Scientist: The target is an Rrf2 family transcriptional regulator from bacteria, with this sequence: MPRDLRMSRMLHVLIHMDRHVSLATSEQISKMISTNPVVVRRMMGGLRDRGIVTSEKGHGGGWTLARSLTEVTLRDVYDAVGAPPLFNIGPNADPSDCLVEKAVDSQLKASLREAEVRLLAQFSEIWVEDLAADYESRTAGKQEIAHPSSVAANAHTGNGA

The starting design is an 87-residue minibinder: PSEEEKERAKKLSQGAELILMQLQDVEKGKLSEEEQREWVRDFIEIVPEKYWEEFKESYLKEVPEEEREYMRKFLEDLIKRAEEELQ

Predicted structure:
Amino acid sequence: MPRDLRMSRMLHVLIHMDRHVSLATSEQISKMISTNPVVVRRMMGGLRDRGIVTSEKGHGGGWTLARSLTEVTLRDVYDAVGAPPLFNIGPNADPSDCLVEKAVDSQLKASLREAEVRLLAQFSEIWVEDLAADYESRTAGKQEIAHPSSVAANAHTGNGA
Amino acid sequence: PSEEEKERAKKLSQGAELILMQLQDVEKGKLSEEEQREWVRDFIEIVPEKYWEEFKESYLKEVPEEEREYMRKFLEDLIKRAEEELQ
């Protein structure tokens, strides 16, 4: 089964738009996540249909956030990318053979459904802003520890560009 | 792998991303004829015609066995529509 990277990619795009650019074209986004602008237009369309982003007029227009990331959950993004299957464990290819196989398949399906419900409930309690803030907190911690012993408040990389 | 082989793999991968989205859109409900043509045009833009048969077989290798017959018919219809669109 092909790996579905859309949720992770869309989370990165949403955070980037909120933090760095207010308007991003499909071409700009495609460079950011290393894919085709056609694929981007389709993915962003899913977010638009769910009210997470909006598009500006015309071809070559841009995408903007329609809602604050404090109001967008992981569940909202999961739904916007088409609610893909969370687990890749299927039933037997030959389900008609025996009662033992039917019982195993039924129990496996029930267990996976229960796990899916619990995971999606967790997605509904995590906002995209929380993910962005957690990342920034971890990055800030690393910067505070970088080598102050030789010179007080020494910047690790002093590039002027 | 050669630069040509890397570029081919990239196009096949991008095409697979499109198919995943198309399938989810189909599952949501009926597509109009115009919507179906837009998916076909998007596929043509991503995957060059010389790779269409290879794309189909490569995609089917990643599909669970119980879904392969459905997906083969889906991809064959897509390619047929893409061939018609190029005419």
């Amino acid at each position: 089964m092909p790996r579905d990277l859309r949720m992770s990619r869309m989370l990165h795009v949403l955070i980037h738009m909120d933090r760095h650019v207010s308007l991003a074209t499909s071409e700009q986004i495609s460079k950011m996540i290393s894919t085709n602008p056609v694929v981007v237009r389709r993915m962003m369309g899913g977010l638009r249909d769910r009210g997470i982003v909006t598009s500006e007029k015309g071809h070559g227009g841009g995408w903007t956030l329609a809602r604050s990331l404090t109001e967008v959950t992981l569940r909202d993004v999961y739904d916007a990318v088409g609610a893909p299957p969370l687990f890749n464990i299927g039933p037997n290819a030959d389900p008609s053979d025996c009662l033992v196989e039917k019982a195993v398949d039924s129990q496996l399906k029930a267990s996976l459904r229960e796990a899916e419900v619990r995971l999606l409930a967790q997605f509904s309690e995590i906002w995209v802003e929380d993910l962005a803030a957690d990342y920034e907190s971890r990055t800030a911690g690393k910067q505070e520890i970088a080598h102050p012993s030789s010179v007080a408040a020494n910047a690790h990389t002093g590039n002027g560009a | 792998p050669s630069e040509e082989e890397k570029e081919r793999a990239k196009k096949l991968s991008q095409g697979a991303e499109l198919i995943l989205m198309q399938l989810q859109d189909v599952e949501k409900g009926k597509l109009s004829e115009e919507e179906q043509r837009e998916w076909v045009r998007d596929f043509i833009e991503i995957v060059p015609e010389k790779y269409w048969e290879e794309f189909k077989e490569s995609y089917l290798k990643e599909v669970p066995e119980e879904e392969r017959e459905y997906m083969r018919k889906f991809l064959e219809d897509l390619i047929k529509r893409a061939e018609e669109e190029l005419q």

Colleague: The structures, and whether each swap strengthens, weakens or preserves binding, are all computed rather than measured.

Scientist: Does M21Y+Q24M+E62R make the binder stick better to the target?

Colleague: No, predicted binding is worse. In the starting design, binder Met21 on helix 1 lies against target Arg6, Val39, Arg42 and Met43, while binder Gln24 hydrogen-bonds to that Arg6. On helix 3, binder Glu62 rests on target Met1, and their backbones share a hydrogen bond. The variant has no reliable placement on the target. Tyrosine may be too bulky, and methionine gives up glutamine's hydrogen-bonding amide, but the three effects can't be separated.

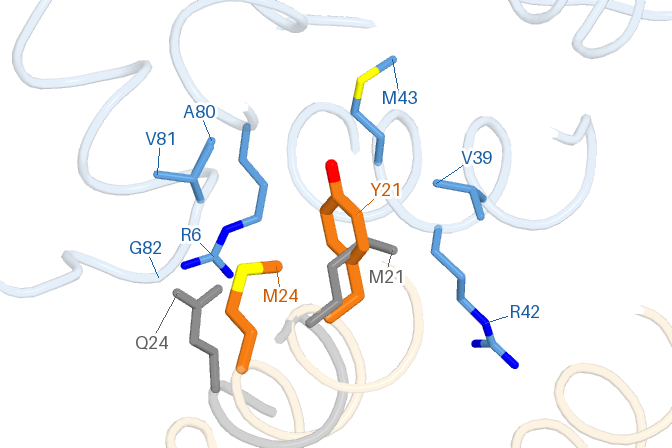
M21Y+Q24M is shown near target Arg6, Val39, Arg42 and Met43, with old side chains gray, new ones orange and target residues blue. Throughout, dashed lines are the polar contacts of just the one model drawn; a bond that most other predictions lack is treated as absent in the text.

Scientist: Does D42H+E62V make the starting design stickier?

Colleague: No, it is predicted to be far less sticky. Binder Asp42, on helix 2, touches target Val38 and forms a salt bridge with target Arg42. Histidine lacks the negative charge for that bridge, and a branched valine might disturb the backbone pairing with target Met1. Both are inferences, since no dependable bound structure emerges.

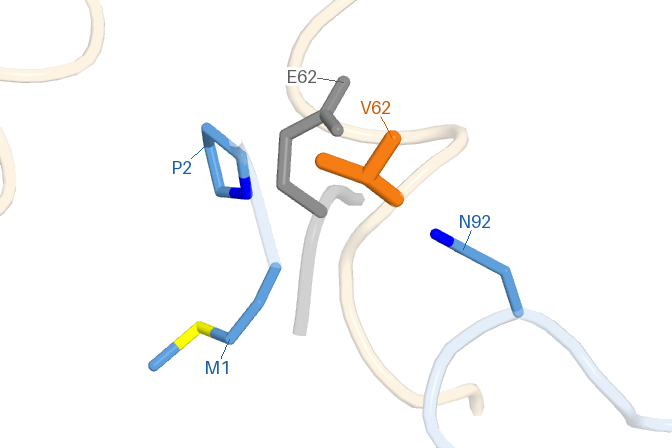
E62V is shown with target Met1, Pro2 and Asn92.

Scientist: Does M21E+E38D+W39D leave the target more firmly bound?

Colleague: No, much less firmly in the prediction, and where the binder sits becomes uncertain. Before the swaps, binder Trp39 on helix 2 leans on target Arg42, which binder Glu38 only grazes. Acids might seem suited to an arginine-rich surface, but replacing binder Met21 and Trp39 removes considerable nonpolar surface, and the added charge probably can't make up for it.

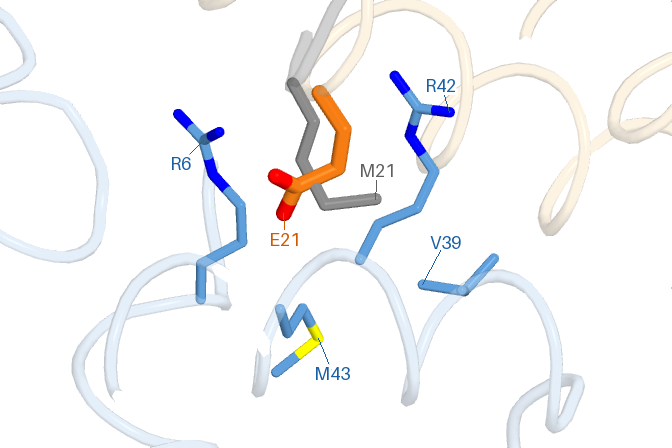
M21E is shown with target Arg6, Val39, Arg42 and Met43.

Scientist: Should M21Y+I46R+E65S go into the affinity-maturation round?

Colleague: No, it seems to undermine modelled binding severely. Binder Ile46, on helix 2, sits against target Asn36 and Val38, whereas binder Glu65 on helix 4 has no lasting contact. Arginine puts a long, charged chain where a compact hydrophobic one fits, and tyrosine again replaces binder Met21. Either could hurt, but the new complex is too uncertain to tell.

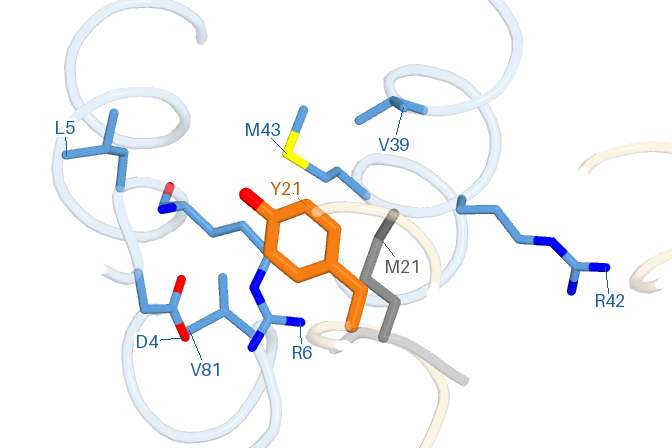
M21Y is shown with the variant laid onto the earlier design's pose, near target Arg6, Val39, Arg42 and Met43.

Scientist: Does D42W alone help the binder stick?

Colleague: No, it makes computed binding far worse, with no trustworthy binding arrangement. Tryptophan can't reproduce the salt bridge to target Arg42, and its large ring may crowd target Val38. Together with the histidine variant, this suggests the position prefers a small acid.

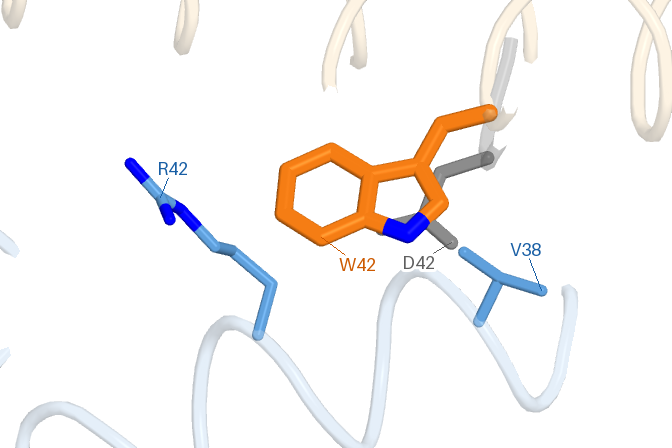
D42W is shown with target Val38 and Arg42.

Scientist: Is the binder stickier with L18E+L20F+E62Q?

Colleague: No, it is expected to be much less sticky. On helix 1, binder Leu18 originally just brushes target Val38 and Arg42, and binder Leu20 rests against target Asp4. Glutamate could introduce a poorly solvated charge, and phenylalanine could be too large. Glutamine could in principle keep the backbone bond to target Met1, but the variant's contacts can't be established.

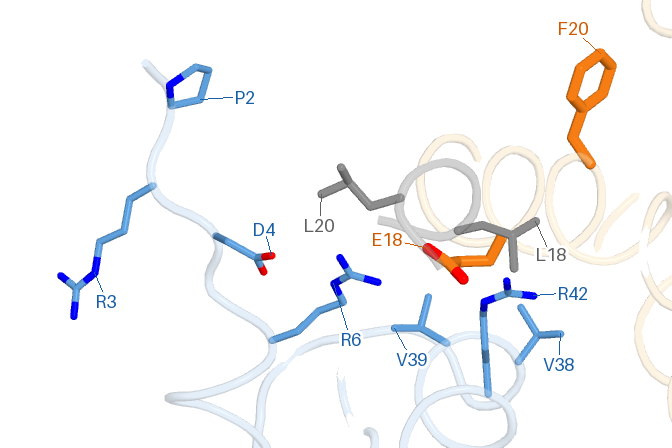
L18E+L20F is shown with target residues including Pro2, Asp4, Val38 and Arg42.

Scientist: Does M21V give a firmer hold than the best design so far?

Colleague: No, the predicted hold is far weaker, and the binder finds no convincing position. Valine is still hydrophobic, but it is shorter, branched and less comfortable in a helix. Methionine's flexible reach is probably what lets it touch target Arg6, Val39, Arg42 and Met43 together.

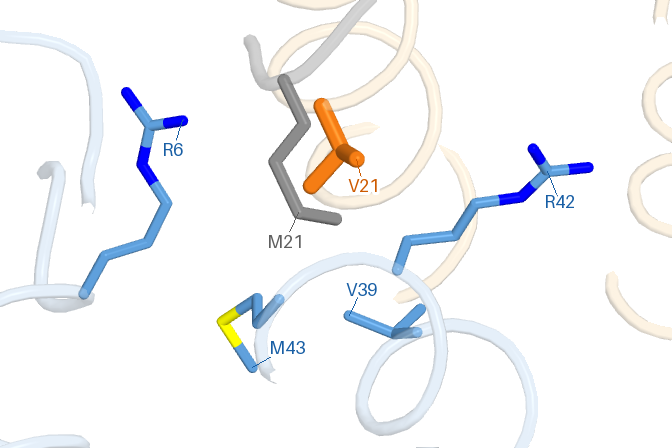
M21V is shown with target Arg6, Val39, Arg42 and Met43.

Scientist: Does W39L+E45K+I46L belong in affinity maturation?

Colleague: No, it appears to weaken predicted binding greatly, leaving the new contacts unresolved. All three swaps alter helix 2, where binder Trp39 meets target Arg42, binder Glu45 meets target Val38, and binder Ile46 meets target Asn36 and Val38. The leucines change the packing shape, and lysine brings positive charge toward an arginine-bearing target helix. Any of these might contribute.

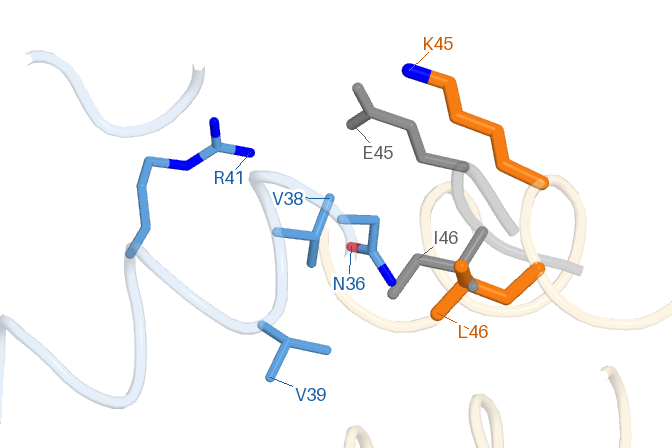
E45K+I46L is shown with target Asn36, Val38, Val39 and Arg41.

Scientist: Would Q24D+E38Y+E62L make it stick better?

Colleague: No, binding is computed to be much worse. Aspartate might have paired with target Arg6, the partner of binder Gln24, but it has less reach. Tyrosine adds bulk near target Arg42, and leucine changes the side chain lying on target Met1. Without a credible complex, the cause stays open.

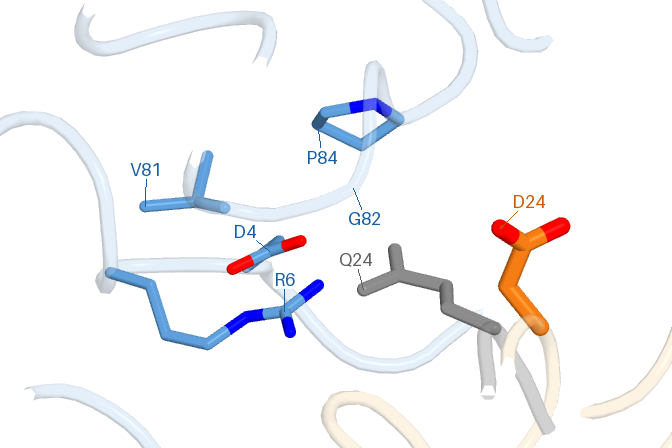
Q24D is shown with the variant laid onto the earlier design's pose, near target Asp4, Arg6 and Gly82.

Scientist: Does K6L+L20I+Q24N make it stickier?

Colleague: Yes, it is predicted to be stickier, and it replaces the starting design as the best design so far. Where binder Gln24 bonds to target Arg6, the shorter Asn24 bonds to the backbone of target Gly82, and binder Lys28 now settles against that glycine too. Binder Ile20 keeps leucine's contact with target Asp4, while binder position 6, also on helix 1, has no consistent contact before or after. The new hold on the target's Gly82 loop plausibly helps, though no swap is tested alone.

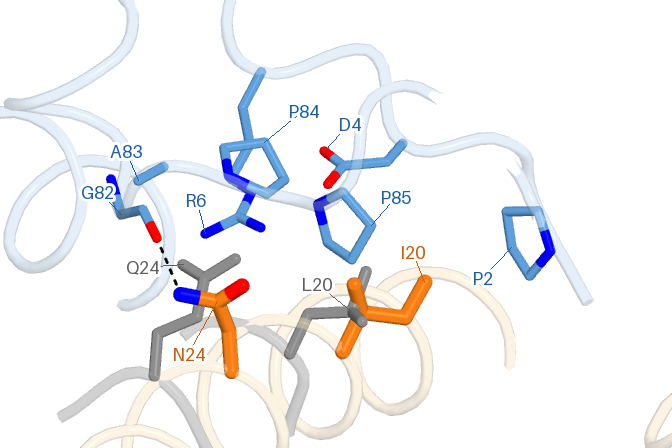
L20I+Q24N is shown with target residues including Pro2, Asp4, Arg6 and Gly82.

Scientist: On top of those swaps, does E17D hold the target more firmly?

Colleague: Yes, more firmly in the prediction, so it is carried forward. On helix 1, binder Asp17 does what glutamate does: it forms a salt bridge with target Arg9, hydrogen-bonds to target Thr35 and touches target Val39. The contacts therefore don't explain the gain. A shorter acid may simply lose less freedom on binding.

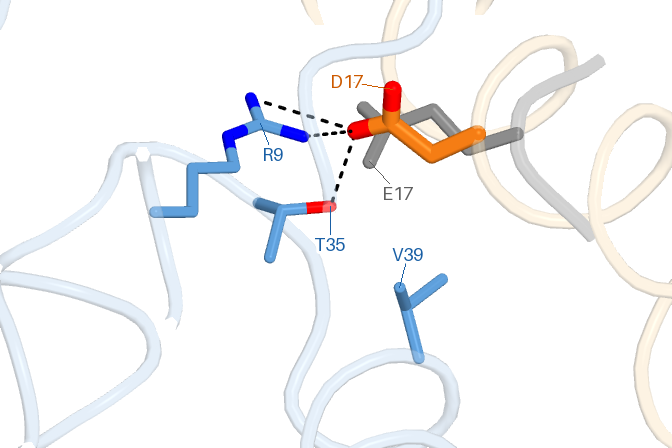
E17D is shown with target Arg9, Thr35 and Val39.

Scientist: Should I20D+E27Y+E62Y be taken into affinity maturation?

Colleague: No, it seems to damage modelled binding badly. Binder Ile20 lies on target Pro2 and Asp4 in the best design so far, whereas Asp20 forms a salt bridge with target Arg6, and the binder shifts. Binder Glu27 skims target Pro85, but Tyr27 has no regular partner. Binder Tyr62 touches target Met1 and Pro2 without the earlier backbone bond.

Elsewhere, binder Asp17 and Leu18 gain contact with target Arg6 and Arg42 respectively, but hydrogen bonds disappear between binder Gln14 and target Asn36, and between binder Asp17 and target Thr35. The new salt bridge apparently doesn't repay those losses.

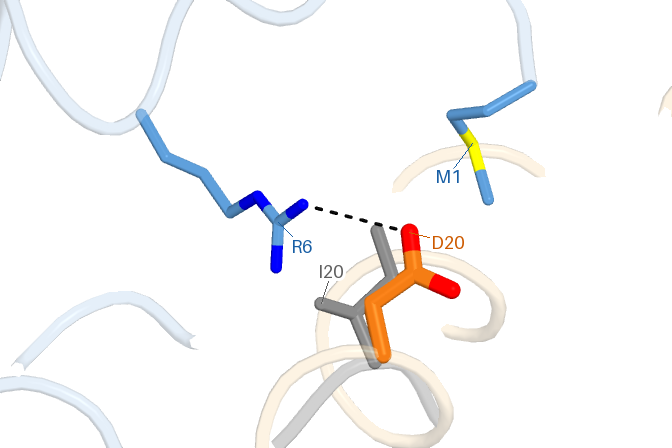
I20D is shown with the old binder laid onto the new pose, near target Met1 and Arg6.

Scientist: Does I46V improve how well the binder sticks?

Colleague: No, predicted binding is worse. Valine still touches target Asn36 and Val38, with one carbon fewer. Binder Leu18 gains packing against target Val39, as does binder Asn24 against target Gly82. However, the hydrogen bonds to target Thr35 and Asn36 are lost, and binder Asp17 leaves target Val39. Isoleucine's extra bulk may help keep those neighbors aligned.

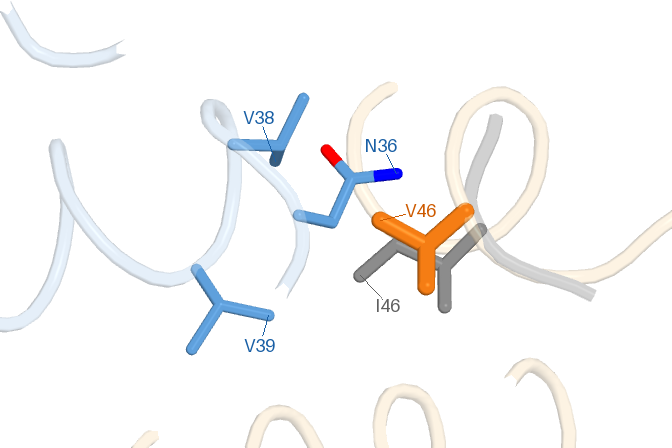
I46V is shown with target Asn36, Val38 and Val39.

Scientist: Is a variant with Q22Y+E83R stickier?

Colleague: Yes, it is computed to be stickier, and both swaps stay. Neither binder position 22 on helix 1 nor 83 on helix 4 has a persistent target contact, before or after. Binder Met21 does regain contact with target Val39. An indirect effect through the binder's fold is possible, but the contacts don't reveal how, or which swap matters.

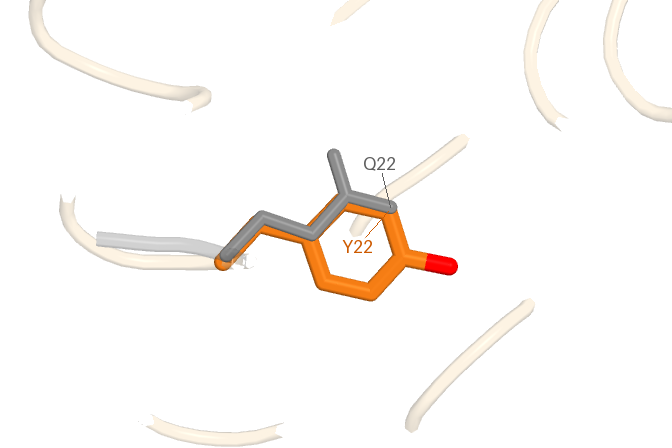
Q22Y is shown, with no target residue close enough to be drawn.

Scientist: Does I20Q leave the target more firmly bound than the best design so far does?

Colleague: No, far less firmly, according to the prediction. Binder Ile20's packing against target Pro2 and Asp4 gives way to a glancing contact with target Arg6. Binder Tyr59 also leaves that proline, and binder Gln14 and Asp17 lose, respectively, their packing and hydrogen bond with target Thr35. Binder Glu38 gains a backbone hydrogen bond with target Arg42, but binder Lys28 approaches the similarly charged target Arg50. As with aspartate, a polar side chain seems a poor substitute here.

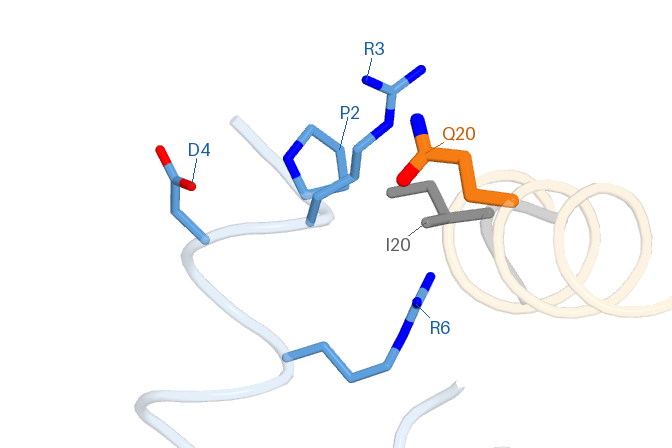
I20Q is shown with target Pro2, Arg3, Asp4 and Arg6.

Scientist: Should W39L by itself go into the maturation round?

Colleague: No, it is expected to undermine binding sharply, and the binder can't be placed with any certainty. Tryptophan offers target Arg42 a broad aromatic face, a common partner for arginine. Leucine keeps the hydrophobic character but lacks that face, which probably explains the loss.

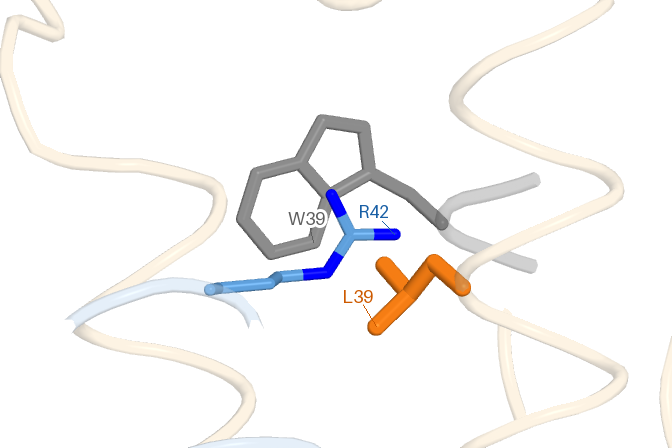
W39L is shown with target Arg42.

Scientist: Which design comes out best overall?

Colleague: The one carrying K6L+E17D+L20I+Q22Y+Q24N+E83R. Its predicted binding is far better than the starting design's, and its interface is modelled with confidence: PSEEELERAKKLSQGADLIIMYLNDVEKGKLSEEEQREWVRDFIEIVPEKYWEEFKESYLKEVPEEEREYMRKFLEDLIKRAREELQ

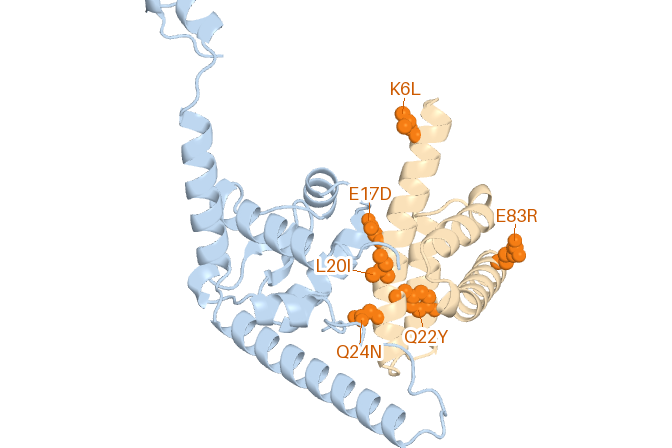
The whole final complex is shown with the target pale blue, the binder pale orange and side chains that differ from the start as orange spheres.

Scientist: What does this target want from a binder?

Colleague: On binder helix 1, the predictions favor a short acid at 17 for target Arg9 and Thr35, an aliphatic side chain at 20 for target Pro2 and Asp4, and flexible methionine at 21 among target Arg6, Val39 and Arg42. The best design also has amides at 14 and 24, bonding to target Asn36 and the Gly82 backbone.

On helix 2, they favor aromatic Trp39 and acidic Asp42 around target Arg42, with Ile46 against target Asn36 and Val38. Binder Glu45 adds a salt bridge to target Arg41, while binder Tyr59, Glu62, Val63 and Pro64 hold the target's first two residues.

They disfavor making binder position 20 polar, shortening 21 or 46, removing the ring at 39, or exchanging the acid at 42 for a bulky ring. Even beside so many target arginines, extra negative charge appears to be no replacement for well-fitted packing.